Substitutions in a minibinder against an Archaeoglobus SCP2 protein

The target is an SCP2 sterol-binding domain-containing protein from Archaeoglobus.

Target sequence: MQVEYSRDELGFATILGKILEEKLRDGKKEEIARRINGSVTVECRDLKMSATITFKGDRVVVENGSGGKYLISADLQTLNGLTFGKIGLLGTVKLVIKGRLKIKGMTFAMKFRKLLG

Starting minibinder: SREEAQRLVIKHVGLALVDIAVVESSPALAGWAKRQIRKHLRIIEENAEEAGPEYEKAGREVRAAAEKVLN

Here is the predicted structure of the unmutated complex.
């Protein structure tokens, strides 16, 4: 699956795009991504950076900035743990309850978590 | 300008910290992320003197953190 991201090879969208590109080499994860609809902003609160991932069926686009339909917002450490499978479902729920992780669009977030994890 | 140098240092310090986290968490992406860190450090260090002493200090701290994962 093609992942398109900023030609700004040193931006936040570049890092997220590279991570997604690597994960989508797995055919099962590619299948999950094809069935996701919408866009999500990933916001790193402590570094004040954000990028938006848009799922278009046959490709994924990652751009710097906000404005996605859905939101995942946390500090860098939390985002890293979620992205690389270090935080399970129970841990994710605890982080939301504690206010360390903000999610807008829980159904989308659960599908997106399967893609990352 | 001094203001542009300051913005560049802040931006690339942040991005280097993200890439350090990637090196620590992803063997598959570690090589790529290390190359990204080195590019960010170059930009930081090229602009830190113009940006000022506080920014030079931030650059040294990020380099120290980066060295823990680059070796």
């Amino acid at each position: 699956m093609q992942v398109e991201y900023s030609r700004d090879e040193l931006g936040f969208a570049t890092i997220l795009g590279k991570i997604l590109e690597e994960k989508l080499r797995d055919g099962k994860k590619e299948e999950i991504a094809r069935r996701i609809n919408g866009s999500v902003t990933v916001e790193c609160r402590d570094l004040k950076m954000s990028a938006t991932i848009t799922f278009k069926g046959d490709r994924v686009v990652v751009e710097n900035g906000s404005g996605g339909k859905y939101l995942i917002s946390a500090d860098l450490q939390t985002l890293n743990g979620l992205t690389f499978g270090k935080i399970g479902l129970l841990g994710t729920v605890k982080l939301v309850i504690k206010g360390r992780l903000k999610i807008k669009g829980m159904t989308f977030a659960m599908k997106f978590r399967k893609l990352l994890g | 300008s001094r203001e542009e140098a300051q913005r560049l240092v802040i931006k690339h310090v942040g991005l280097a910290l993200v890439d350090i986290a990637v090196v620590e968490s992803s063997p598959a992406l570690a090589g790529w992320a290390k190359r990204q860190i080195r590019k960010h450090l170059r930009i930081i260090e090229e602009n830190a003197e113009e940006a000022g002493p506080e920014y030079e200090k931030a650059g040294r701290e990020v380099r120290a953190a980066a060295e823990k994962v680059l070796n």

All structures and binding effects described here were computed, and none was measured.

The first step changed A to K at position 65, in the binder's third helix. Predicted binding was far better than that of the starting design. Neither side chain made steady contact with the target, so the contacts did not explain the gain. This variant became the current lead.

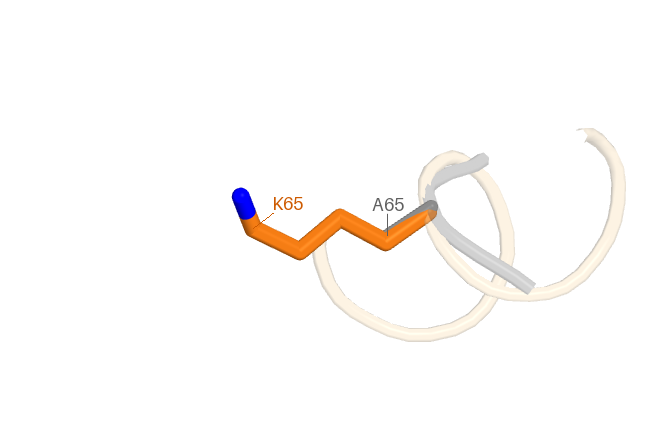
A to K at position 65, with no target residue near enough to draw; close-ups show the old side chain in gray, the new one in orange and target residues in blue. The close-ups each come from a single predicted structure, whose polar contacts are dashed; only those that persist from model to model count as bonds in the text.

The next step changed V to Q at position 18, in the first helix. The change seemed to hurt predicted binding badly. V18 had rested against the target's F12, I15 and L76, whereas the variant could not be placed on the target with confidence. A polar amide among such hydrophobic neighbors probably gave up water without finding hydrogen-bond partners in return.

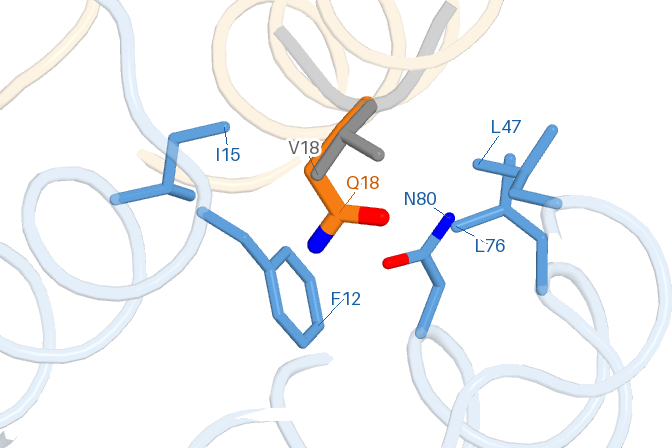
V to Q at position 18, with target residues F12, I15, L47, L76 and N80.

With W to N at position 32, in the second helix, predicted binding suffered greatly. The tryptophan had lain against the target's I15 and K18, and without it the modelled complex was uncertain. A broad ring can cover both a hydrophobic side chain and the carbon stem of a lysine, which a short, polar asparagine presumably could not do.

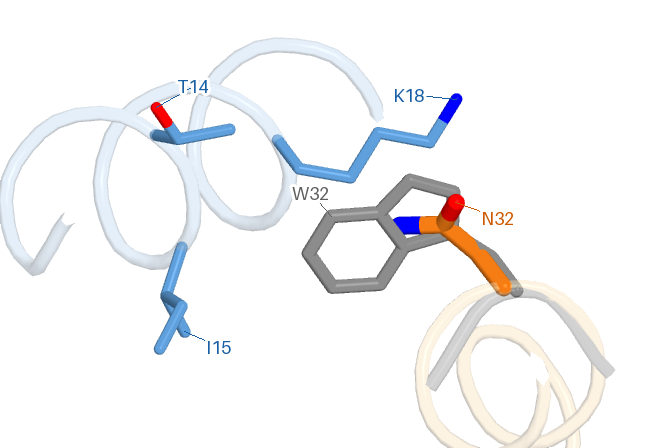
W to N at position 32, laid onto the earlier design's pose, with target residues T14, I15 and K18.

The variant with L to Q at position 15, in the first helix, was predicted to bind far less strongly than the current lead. The binder's L15 had nestled against the target's G11, F12 and M49, while the glutamine variant had no reliable placement. Glutamine is roughly as large as leucine, which suggested that this site needed hydrophobic character and not merely bulk.

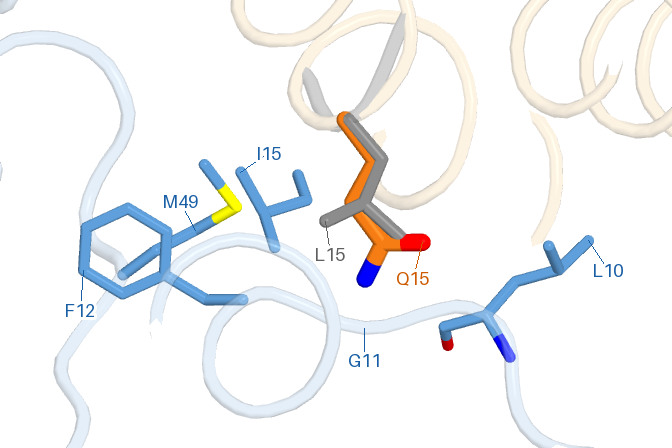
L to Q at position 15, with target residues L10, G11, F12, I15 and M49.

For K to Y at position 39, in the second helix, predicted binding stayed about the same. Tyrosine leaned on the target's L10, as lysine had. The binder's W32 gained contact with target T14, while its H12 lost target L10 and its L15 lost target F12. These shifts may have offset one another, and K39 was kept.

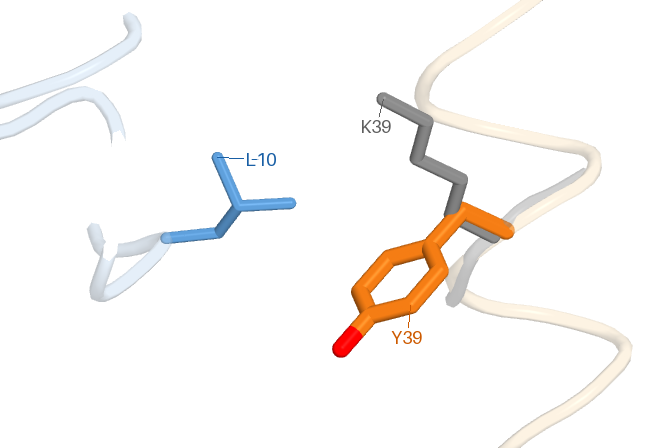
K to Y at position 39, with target residue L10.

After L to A at position 15, predicted binding was far worse than that of the current lead. Where leucine had fitted against the target's G11, F12 and M49, alanine only grazed its L10, I15 and M49. The binder's L29 gained target F84, but its S25 lost a hydrogen bond to target K86. Taken with the glutamine result, this implied that position 15 needed a side chain both nonpolar and large enough to fill the space.

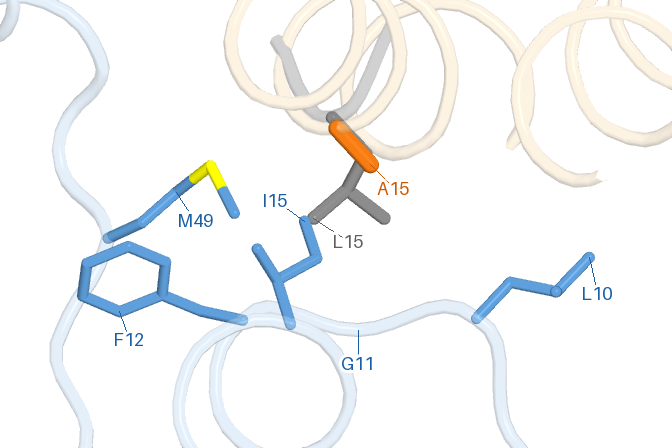
L to A at position 15, with target residues L10, G11, F12, I15 and M49.

Changing V to I at position 18 seemed to hurt predicted binding. Isoleucine kept valine's contacts with the target's F12, I15 and L76 and also reached its L47, so a wider set of contacts did not mean a better design. The extra carbon may have crowded a site that valine already filled. Both substitutions at this position were consistent with a preference for a compact hydrophobic residue.

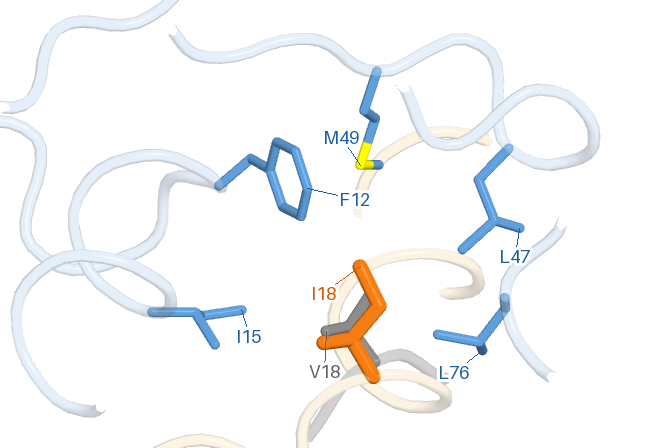
V to I at position 18, with target residues F12, I15, L47, M49 and L76.

With I to M at position 43, in the second helix, predicted binding suffered. Isoleucine had brushed the target's L10, methionine made no lasting contact, and the binder's S25 lost its hydrogen bond to target K86. So light a contact hardly explained the decline, though the substitution may have disturbed how the binder's helices fitted together.

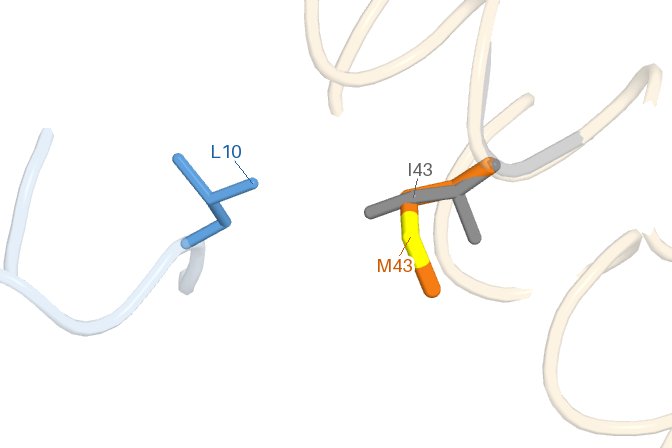
I to M at position 43, with target residue L10.

The variant with L to Y at position 17, in the first helix, was predicted to bind about as strongly as the current lead. Leucine had rested on the target's L47, whereas tyrosine only skimmed its L76. The L47 contact from this position therefore appeared dispensable, but the ring brought no advantage and L17 stayed.

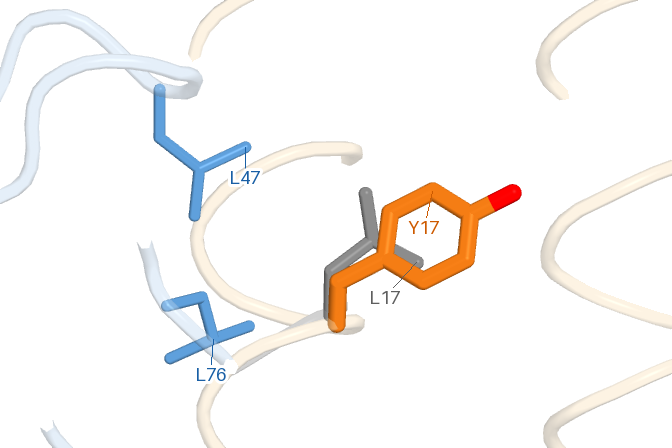
L to Y at position 17, with target residues L47 and L76.

For G to N at position 14, in the first helix, predicted binding improved. Glycine had scarcely reached the target's L47 and M49. Asparagine settled against both and formed a hydrogen bond to the backbone of L47, while the binder's W32 gained target T14. The amide probably suited this spot because it filled a gap and found a partner, which a backbone can offer even where the side chains are hydrophobic. This variant, carrying K65 and N14, became the current lead.

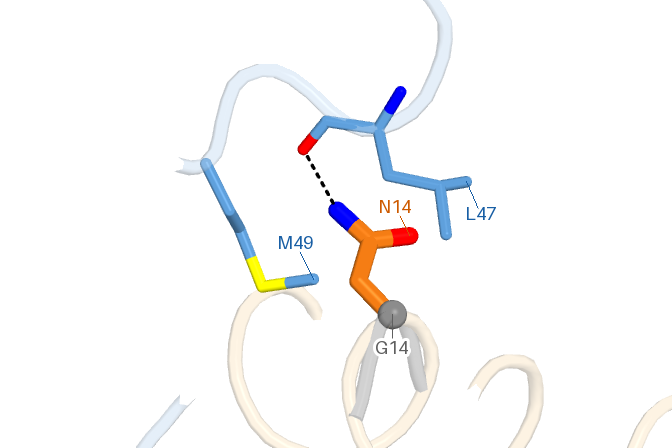
G to N at position 14, with target residues L47 and M49.

After K to R at position 11, in the first helix, predicted binding was on par with that of the current lead. Lysine had made only glancing contact with the target's L10, and arginine formed a hydrogen bond to that residue's backbone. Such a bond competes with water and may have been worth little here. K11 was retained.

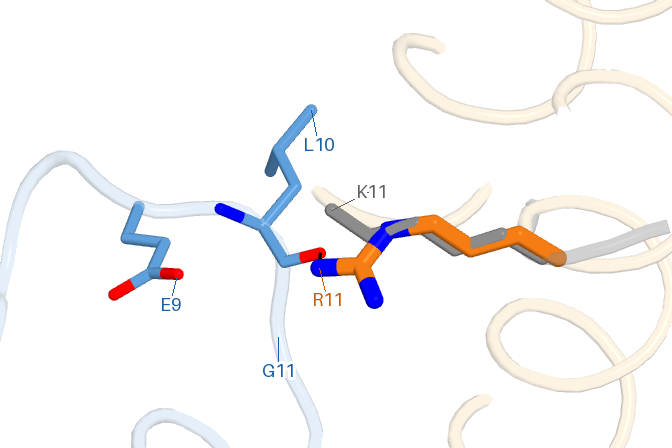
K to R at position 11, with target residues E9, L10 and G11.

Changing A to S at position 28, in the second helix, seemed to do nothing to predicted binding. Alanine had sat against the target's E22, and serine had no steady contact with the target. That small contact apparently contributed little, and the current lead stood.

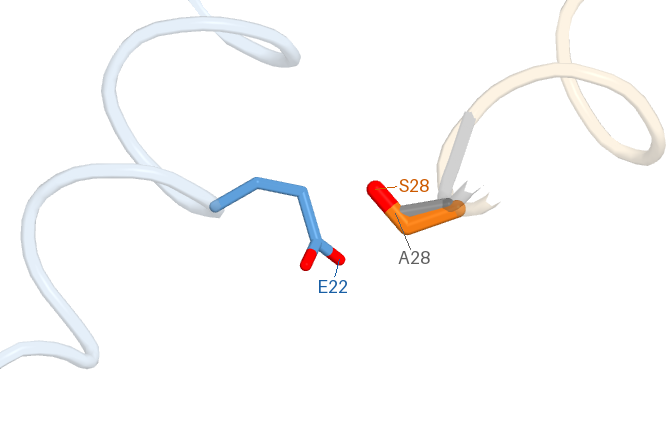
A to S at position 28, with target residue E22.

With Q to G at position 36, also in the second helix, predicted binding was essentially unaffected. Glutamine's faint contacts with the target's L10 and T14 disappeared, the binder's K39 lost target L10, and its L29 gained target F84. Although glycine tends to destabilize helices, no net cost was apparent. The substitution was not carried forward.

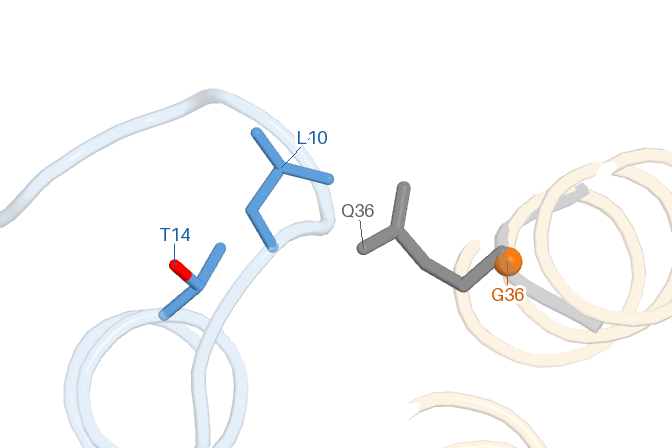
Q to G at position 36, with target residues L10 and T14.

The variant with H to Y at position 40, in the second helix, was predicted to bind more strongly than the current lead. Both rings lay against the target's L10, but with tyrosine present the binder's L15 also met L10, and its K11 formed a hydrogen bond to the L10 backbone. The larger ring may have enclosed this loop residue more snugly. That seemed a likelier cause than the hydrogen bond, since a similar bond from R11 had brought no gain. Y40 joined K65 and N14 in the current lead.

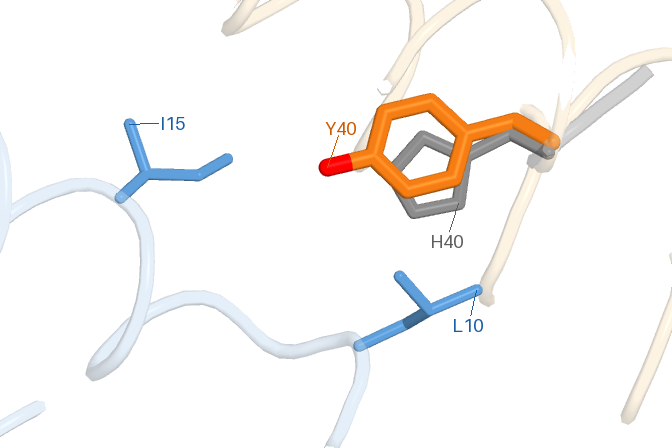
H to Y at position 40, with target residues L10 and I15.

For A to K at position 21, in the first helix, predicted binding deteriorated sharply. In the current lead, alanine only lightly touched the target's L76 and N80, and lysine pressed against both. Meanwhile the binder's K11 lost its hydrogen bond to target L10, and its H12 and L15 lost contact with the same residue. The long, charged side chain may have wedged the helix out of position, loosening it some turns away.

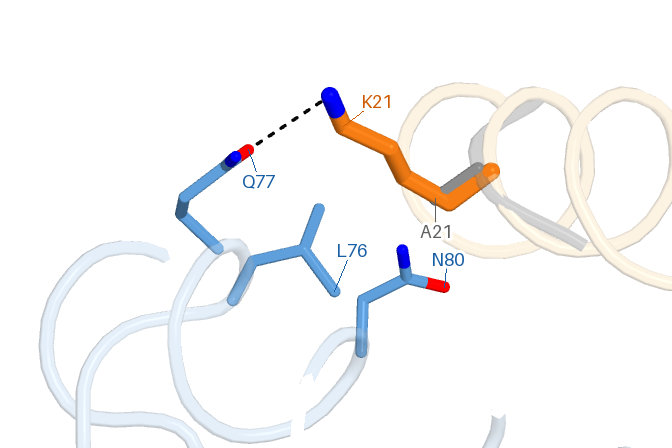
A to K at position 21, with target residues L76, Q77 and N80.

After L to M at position 29, in the second helix, predicted binding was worse than that of the current lead. Methionine kept leucine's contacts with the target's K18, I19 and E22 and extended to its F84. However, the binder's S25 lost its hydrogen bond to target K86, and its A28 lost target E22. The longer, more flexible chain perhaps unsettled the nearby turn between the helices.

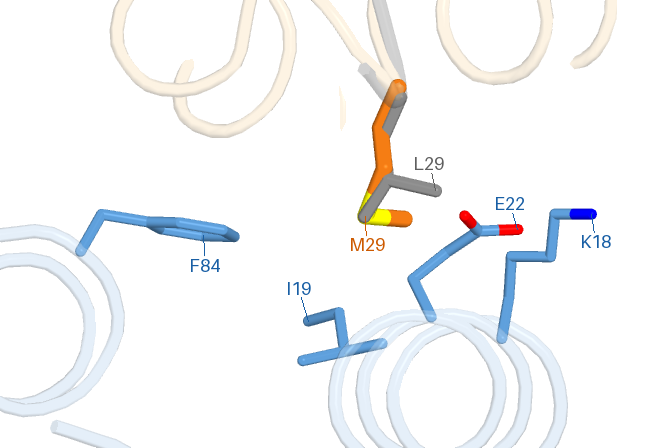
L to M at position 29, with target residues K18, I19, E22 and F84.

The best design overall combined A to K at position 65, G to N at position 14 and H to Y at position 40. It was predicted to bind far better than the starting design, with a confidently modelled interface.

Final minibinder: SREEAQRLVIKHVNLALVDIAVVESSPALAGWAKRQIRKYLRIIEENAEEAGPEYEKAGREVRAKAEKVLN

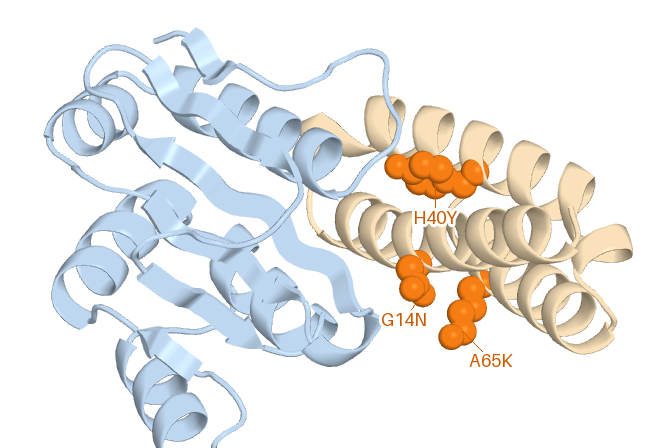
The whole final complex, with the target in pale blue, the binder in pale orange and the side chains that differ from the start as orange spheres.

For this target, the predictions favored a closely fitted hydrophobic center. On the binder, that meant leucine at 15 against target L10, G11, F12 and M49, compact valine at 18 against target F12, I15 and L76, and tryptophan at 32 across target T14, I15 and K18. Around that center they favored asparagine at 14 to bond with the target's L47 backbone, tyrosine at 40 beside target L10, a small residue at 21, leucine at 29 and isoleucine at 43. Lysine at 65 was strongly favored for reasons the contacts did not reveal. The binder's S25 formed hydrogen bonds to target N80 and K86, and the latter bond was missing in several poorer variants, though its own contribution was never isolated.

Binder positions 11, 17, 28, 36 and 39 tolerated the one alternative tried at each. The predictions argued against the polar replacements at 15, 18 and 32, against shrinking the side chain at 15, and against longer side chains at 18, 21 and 29, even when these touched more of the target.